# Side chain by side chain: a nanobody against Giardia nuclear transport factor 2

The target, nuclear transport factor 2 from Giardia intestinalis: MDPNSLASSFVQHYYSNFCNQATRANVLSLYSPTAQMIFNGTHCRGIEAIQQQLERMSFKTVNIPNPTISAMDLGGRYLVKVSGLLSIDDSNQPIGFAHVFVLGSNNGSFYIEGEIFSFAIN

The starting nanobody: QVQLVESGGGVVQPGRSLRLSCAASGFTFSYYRMGWYRQAPGKQRELVASIVGDKVALNYADSVKGRFTISRDNSKNTMYLQMNSLKPEDTAVYYCARLFPLFGPGGPRADYWGQGTQVTVSS

Here is the predicted structure of the unmutated complex.
Amino acid sequence: MDPNSLASSFVQHYYSNFCNQATRANVLSLYSPTAQMIFNGTHCRGIEAIQQQLERMSFKTVNIPNPTISAMDLGGRYLVKVSGLLSIDDSNQPIGFAHVFVLGSNNGSFYIEGEIFSFAIN
Amino acid sequence: QVQLVESGGGVVQPGRSLRLSCAASGFTFSYYRMGWYRQAPGKQRELVASIVGDKVALNYADSVKGRFTISRDNSKNTMYLQMNSLKPEDTAVYYCARLFPLFGPGGPRADYWGQGTQVTVSS
Repeated sequence: MDPNSLASSFVQHYYSNFCNQATRANVLSLYSPTAQMIFNGTHCRGIEAIQQQLERMSFKTVNIPNPTISAMDLGGRYLVKVSGLLSIDDSNQPIGFAHVFVLGSNNGSFYIEGEIFSFAIN
Repeated sequence: QVQLVESGGGVVQPGRSLRLSCAASGFTFSYYRMGWYRQAPGKQRELVASIVGDKVALNYADSVKGRFTISRDNSKNTMYLQMNSLKPEDTAVYYCARLFPLFGPGGPRADYWGQGTQVTVSS
């Protein structure tokens, strides 16, 4: 599969759930059992910790209108970097972010092995 | 080794309820997405519902929405399927499965299966 096509499709799917508090928990189905998440420096390992971190995110909506997506095939694993500006809730003050995934693959399907998500929270 | 053992099946009249249980061992249960599948005679095995974390339920089949509820108790390494308002078309062997997390075509995939428990809904 073309890495850029995979990354775009995956990122759109992830954000379609993540960017709304009502559906955010659905992204949990994409993480491997031992996945790691680093959210603004806080380390979460495993499904239970990741679920708790997702639940601690109090913002209701996230808007990411024009993300820049880059992908690299690392021999069956994929590094996906997303960057740009995001706005939380009804704020008109966009902030910079970087969001990185390491995706594992299995017979044409993919899952999150690792994730780093960083953005300014003021 | 990974073992999944279903229980709670039986013969019931239409409109009644059953609760299935799946006892899991041989892995860290709370880390894995789990699913209930069913297979009616002459049909392919179909996903009924799945659950990840302690309470994130997903993928209810349209035919069971509003009637079936998947749940789990991670302290008991047990998954459940509450089946209310049972209909004859719910007759099938029900299987517990450990699911592999997936994004992509074909939906979620099981890497381990239980032996199944028969549910029969008839007069």

The site combined target helices, including residues 6–13, 25–30 and 47–55, with a loop around Pro33 and the strands and turn from Asn106 to Tyr111. The nanobody's three binding loops shared this surface. CDR1 lay by the target's Ser29, Pro33 and Glu48, CDR2 by Ala25, Leu28 and Gln51, and CDR3 reached Phe10, Pro33 and the strands. Numbering is sequential along each chain and follows no antibody scheme.

All structures and binding effects here were computed, not measured. Each step tested a mutation against the reference, the best design up to that point.

## Step 1: V56S

V56S likely made the nanobody a far looser binder than the starting design, which remained the reference. Val56 in CDR2 had rested against the target's Ala25, and the serine variant could not be placed reliably. A smaller, polar side chain probably gave up a useful hydrophobic contact.

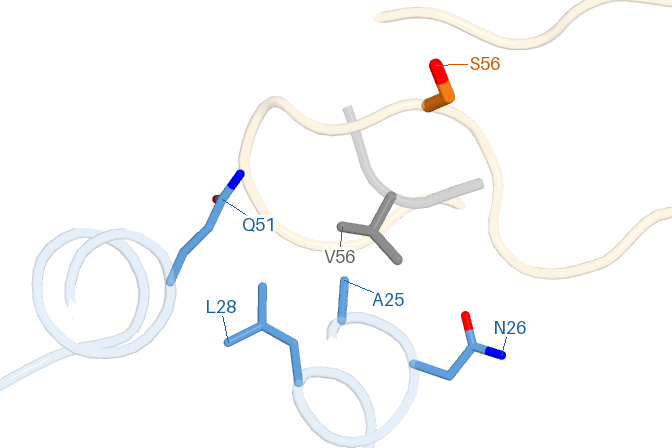
V56S laid onto the earlier design's pose, with the old side chain gray, the new one orange, and target Ala25, Asn26, Leu28 and Gln51 blue. Dashes in these pictures mark polar contacts in a single prediction; the text follows the consensus of the predictions, so the two can differ.

## Step 2: R109N

For the R109N variant, predicted affinity declined sharply, and the mutation was dropped. Arg109 in CDR3 had hydrogen-bonded to the backbone of the target's Asn107. No dependable binding pose emerged with asparagine, which may have lacked the reach or charge to suit this turn.

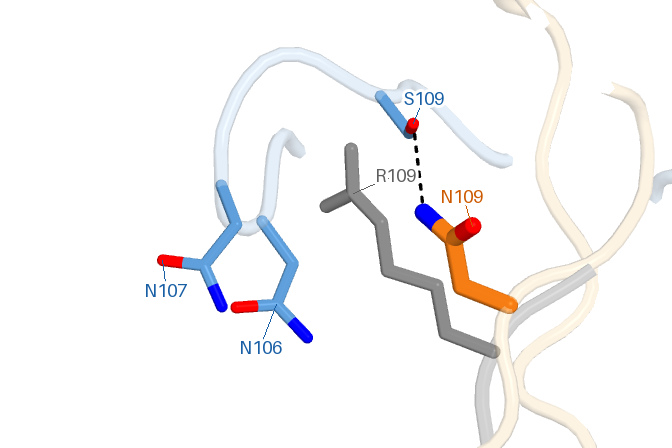
R109N beside target Asn106, Asn107 and Ser109.

## Step 3: L102Q

Compared with the reference, L102Q was predicted to bind better, and it was carried forward. Leu102 in CDR3 had leaned on the target's Ser109. Glutamine kept that contact and gained a backbone-to-backbone hydrogen bond with target Ser29, although the binder's Phe100 lost touch with target Asn106. Since the new bond used main-chain atoms, glutamine may have helped by letting the loop settle differently.

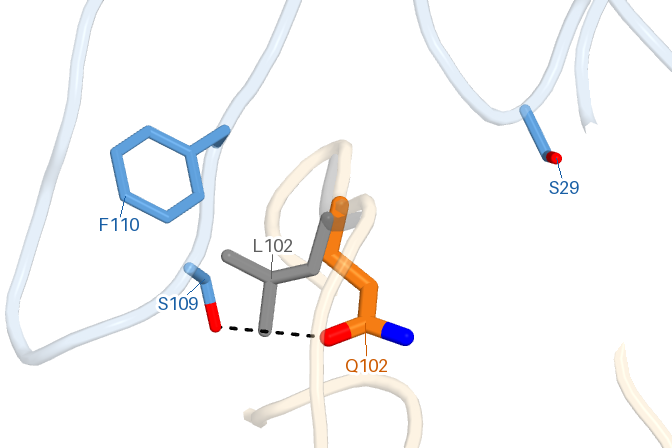
L102Q with target Ser29, Ser109 and Phe110.

## Step 4: D54N

Essentially no effect on affinity was expected from D54N, so aspartate stayed. Asp54 in CDR2 had made a backbone hydrogen bond and a further hydrogen bond to the target's Gln51, but sat near the like-charged target Glu55. Asparagine removed that repulsion and kept only the backbone bond, while the binder's Phe103 lost its packing against target Phe110. Gain and loss plausibly cancelled.

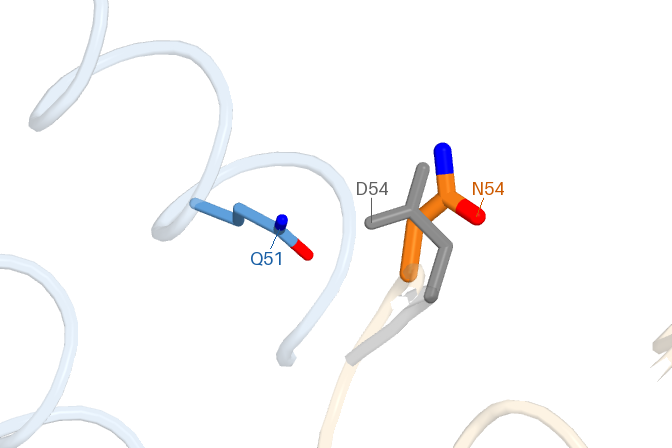
D54N next to target Gln51.

## Step 5: L58F

When L58F was introduced, modelled binding weakened greatly, and the reference stood. Leu58 in CDR2 had lain against the target's Asn26, whereas the variant had no convincing placement. A rigid aromatic ring may have been too bulky beside this helix.

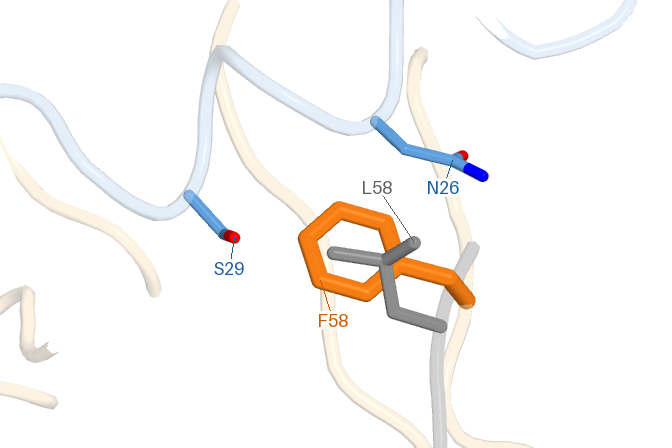
L58F near target Asn26 and Ser29.

## Step 6: V52L

With V52L, engagement with the target was likely to be severely impaired, so valine was retained. Val52 in CDR2 had nestled against the target's Leu28, and the leucine variant's position was uncertain. Both side chains are hydrophobic, which suggested a problem with leucine's extra length or different branching.

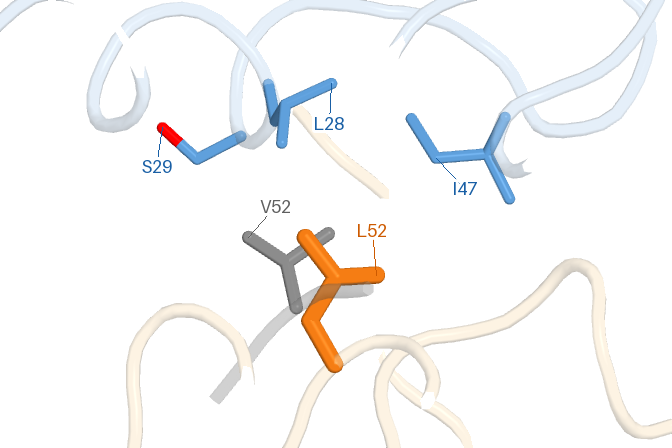
V52L with target Leu28, Ser29 and Ile47.

## Step 7: R33Y

R33Y was predicted to make a much looser binder and was set aside. Arg33 in CDR1 had pressed against the target's Ser29. Tyrosine replaced a flexible, charged chain with a stiff, neutral ring, but without a trustworthy pose it was unclear which difference mattered.

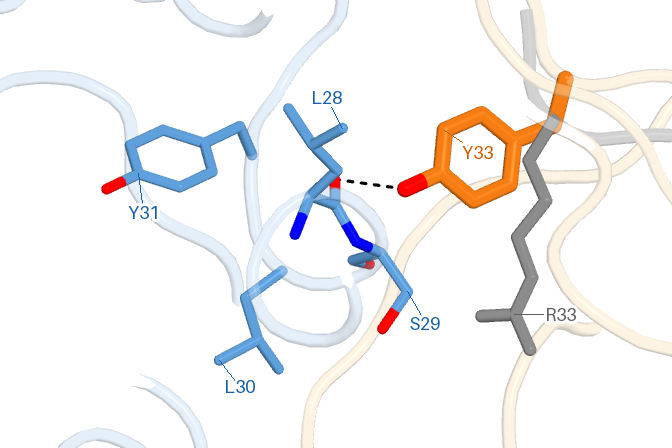
R33Y alongside target Leu28, Ser29, Leu30 and Tyr31.

## Step 8: Y31A

For the Y31A variant, computed affinity improved, making it the new reference. The binder's Tyr31 in CDR1 had touched the target's Pro33, and alanine did so too. A methyl group apparently sufficed, though the contacts did not explain the gain.

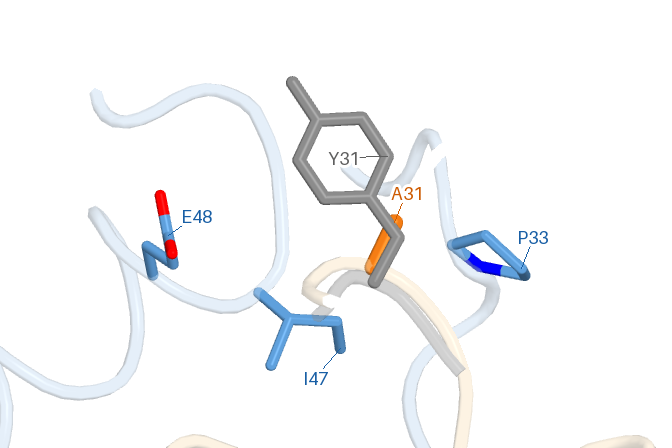
Binder mutation Y31A with target Pro33, Ile47 and Glu48.

## Step 9: D54T

Set against the reference, D54T was judged better in predicted binding, and it joined L102Q and Y31A. Threonine at this CDR2 position preserved aspartate's hydrogen bonds to the target's Gln51, removed the negative charge near target Glu55 and added packing against target Glu48. The binder's framework residue Asn74 also gained a hydrogen bond to Glu48. Unlike asparagine, threonine seemed to relieve the repulsion without sacrificing a bond.

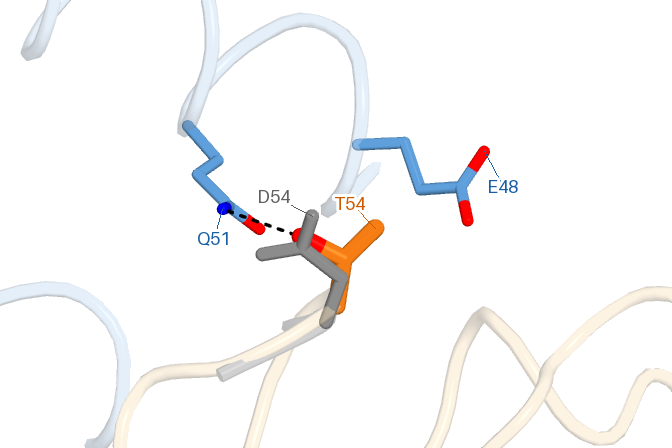
D54T beside target Glu48 and Gln51.

## Step 10: P101I

The expected effect of P101I on affinity was strongly detrimental, so proline stayed. Pro101 in CDR3 had fitted against the target's Leu30, Tyr31, Ser32, Pro33 and Tyr111. Isoleucine lost the contacts with Pro33 and Tyr111. Proline's compact ring probably matched this surface while also holding the loop in shape.

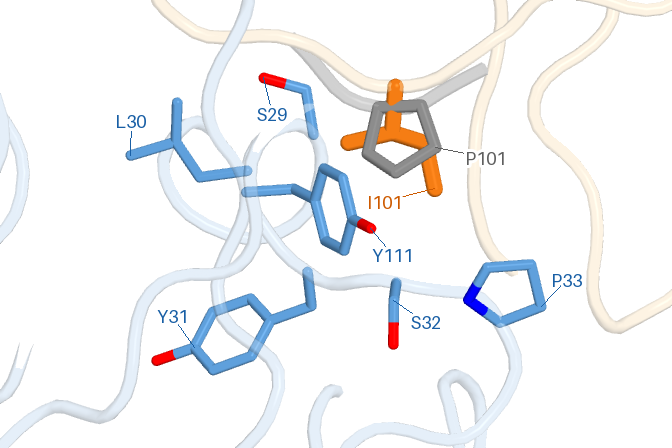
P101I among target Ser29, Leu30, Tyr31, Ser32, Pro33 and Tyr111.

## Step 11: V52T

When V52T entered the reference, predicted binding became far weaker, and the change was discarded. Val52 in CDR2 had contacted the target's Leu28 and Ser29, but no reliable arrangement was found with threonine. The two side chains are similar in shape, so the likely cost was placing a hydroxyl beside a hydrophobic leucine.

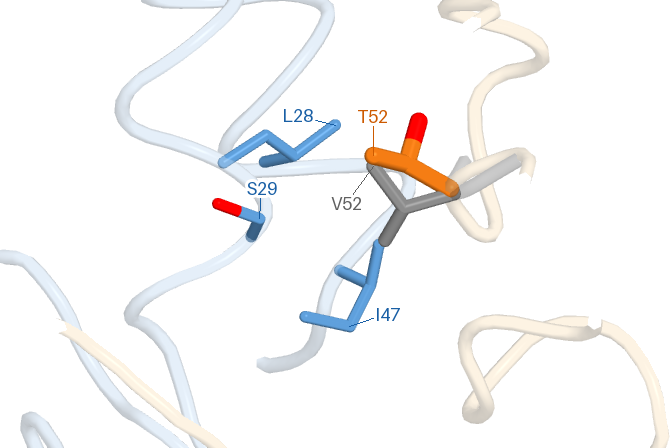
V52T laid onto the earlier design's pose, with target Leu28, Ser29 and Ile47.

## Step 12: V52I

Once the binder took on V52I, its engagement was expected to be impaired, and valine again stayed. Isoleucine kept the target's Leu28 but traded Ser29 for Ile47, while the binder's Val56 picked up a contact with Leu28. The penalty was milder than with leucine or threonine, perhaps because isoleucine is both nonpolar and branched like valine. Its extra carbon may still have shifted CDR2.

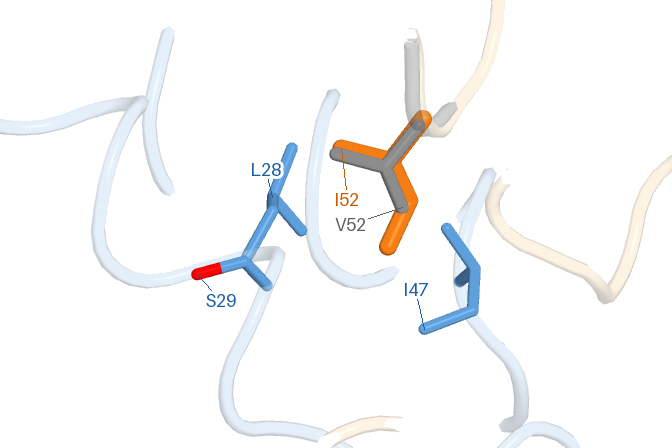
V52I near target Leu28, Ser29 and Ile47.

## Step 13: Y32S

Y32S likely loosened binding a great deal and was not kept. Tyr32 in CDR1 had sat against the target's Pro33, while serine made no consistent target contact. The bond from binder Asn74 to target Glu48 also disappeared. Aromatic rings pair well with proline, and serine was probably too small to substitute.

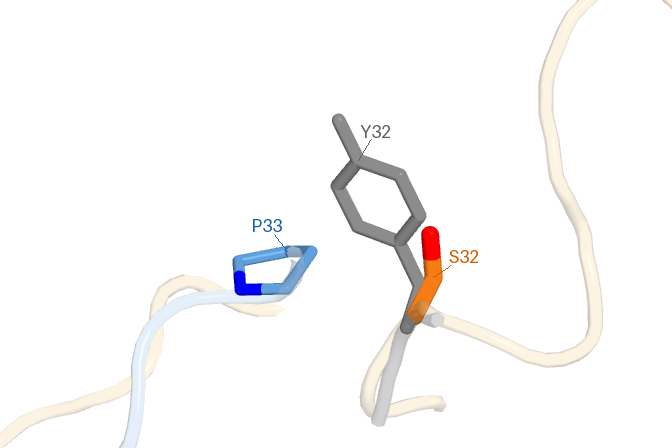
Y32S beside target Pro33.

## Step 14: Y32L

For the Y32L variant, modelled affinity fell steeply, leaving the reference unchanged. Leucine still reached the target's Pro33, but the binder's neighbouring Ala31 no longer did, and binder Asn74 lost its bond to target Glu48. Together with the serine result, this suggested that tyrosine helped position the surrounding interface in a way that hydrophobic contact alone could not.

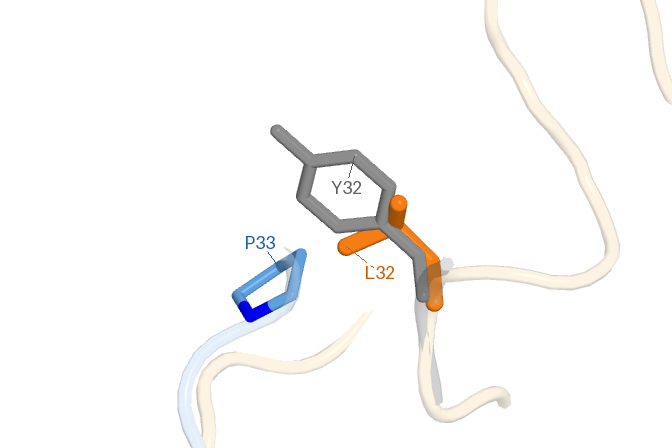
Y32L with target Pro33.

## Step 15: R109K

Weighed against the reference, R109K was judged about equivalent in predicted binding, so arginine was kept. Lysine in CDR3 lost the hydrogen bond to the target's Asn107 backbone and only grazed target Ser109. That bond therefore looked dispensable. Length or positive charge, which lysine shares with arginine and asparagine lacks, may have mattered more.

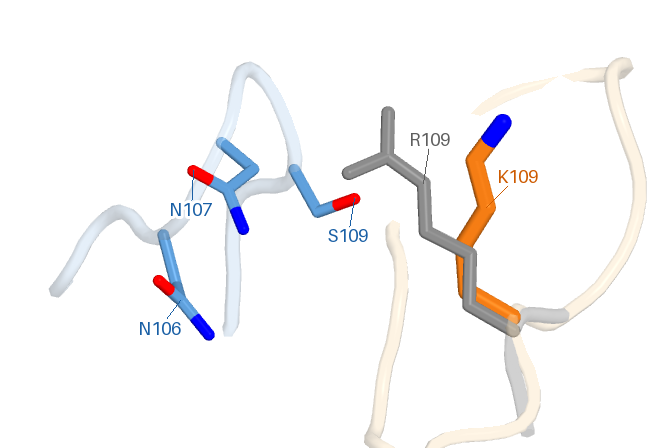
R109K near target Asn106, Asn107 and Ser109.

## Step 16: A31Y

The computed effect of A31Y on affinity was detrimental, and alanine remained. Either residue at this CDR1 position touched the target's Pro33, so the contacts again offered no explanation. The reversal agreed with step 8, showing that the preference for alanine persisted with the binder's Thr54 in place.

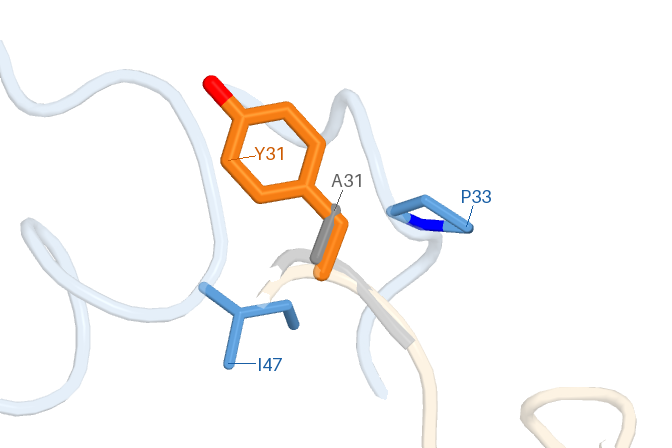
Binder mutation A31Y with target Pro33 and Ile47.

## What this target wants from a binder

The best design overall was Y31A+D54T+L102Q, with a confidently modelled interface and far better predicted binding than the start.

Its sequence: QVQLVESGGGVVQPGRSLRLSCAASGFTFSAYRMGWYRQAPGKQRELVASIVGTKVALNYADSVKGRFTISRDNSKNTMYLQMNSLKPEDTAVYYCARLFPQFGPGGPRADYWGQGTQVTVSS

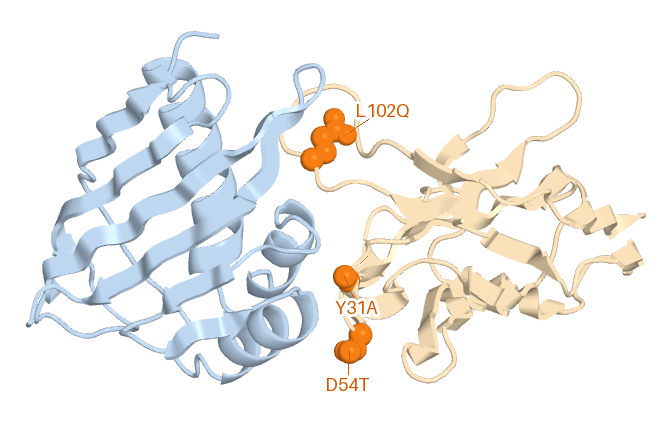
The whole final complex, with the target pale blue, the binder pale orange and the side chains that differ from the start as orange spheres.

In CDR1, the predictions favored a small alanine at 31 next to an aromatic tyrosine at 32, both against the target's Pro33. They preferred arginine to tyrosine at 33.

In CDR2, they favored aliphatic side chains along the target helix: valine at 52 and 56, and leucine at 58. Position 54 did best with threonine, which was uncharged yet kept the hydrogen bonds to target Gln51. The final model also showed a salt bridge from binder Lys55 to target Glu55.

In CDR3, they favored proline at 101, a long, positive residue at 109, and glutamine over leucine at 102, although Gln102 was not among the final model's contacts. The binder's Phe103 lay against target Leu6, Ser9, Phe10, His13 and Phe110 and bonded to the Phe110 backbone. It looked like an anchor, but no mutation tested it.

The predictions argued against polar replacements for the binder's valines at 52 and 56, extra bulk at 31, 52 or 58, loss of the rings at 32 and 101, and a short, neutral side chain at 109.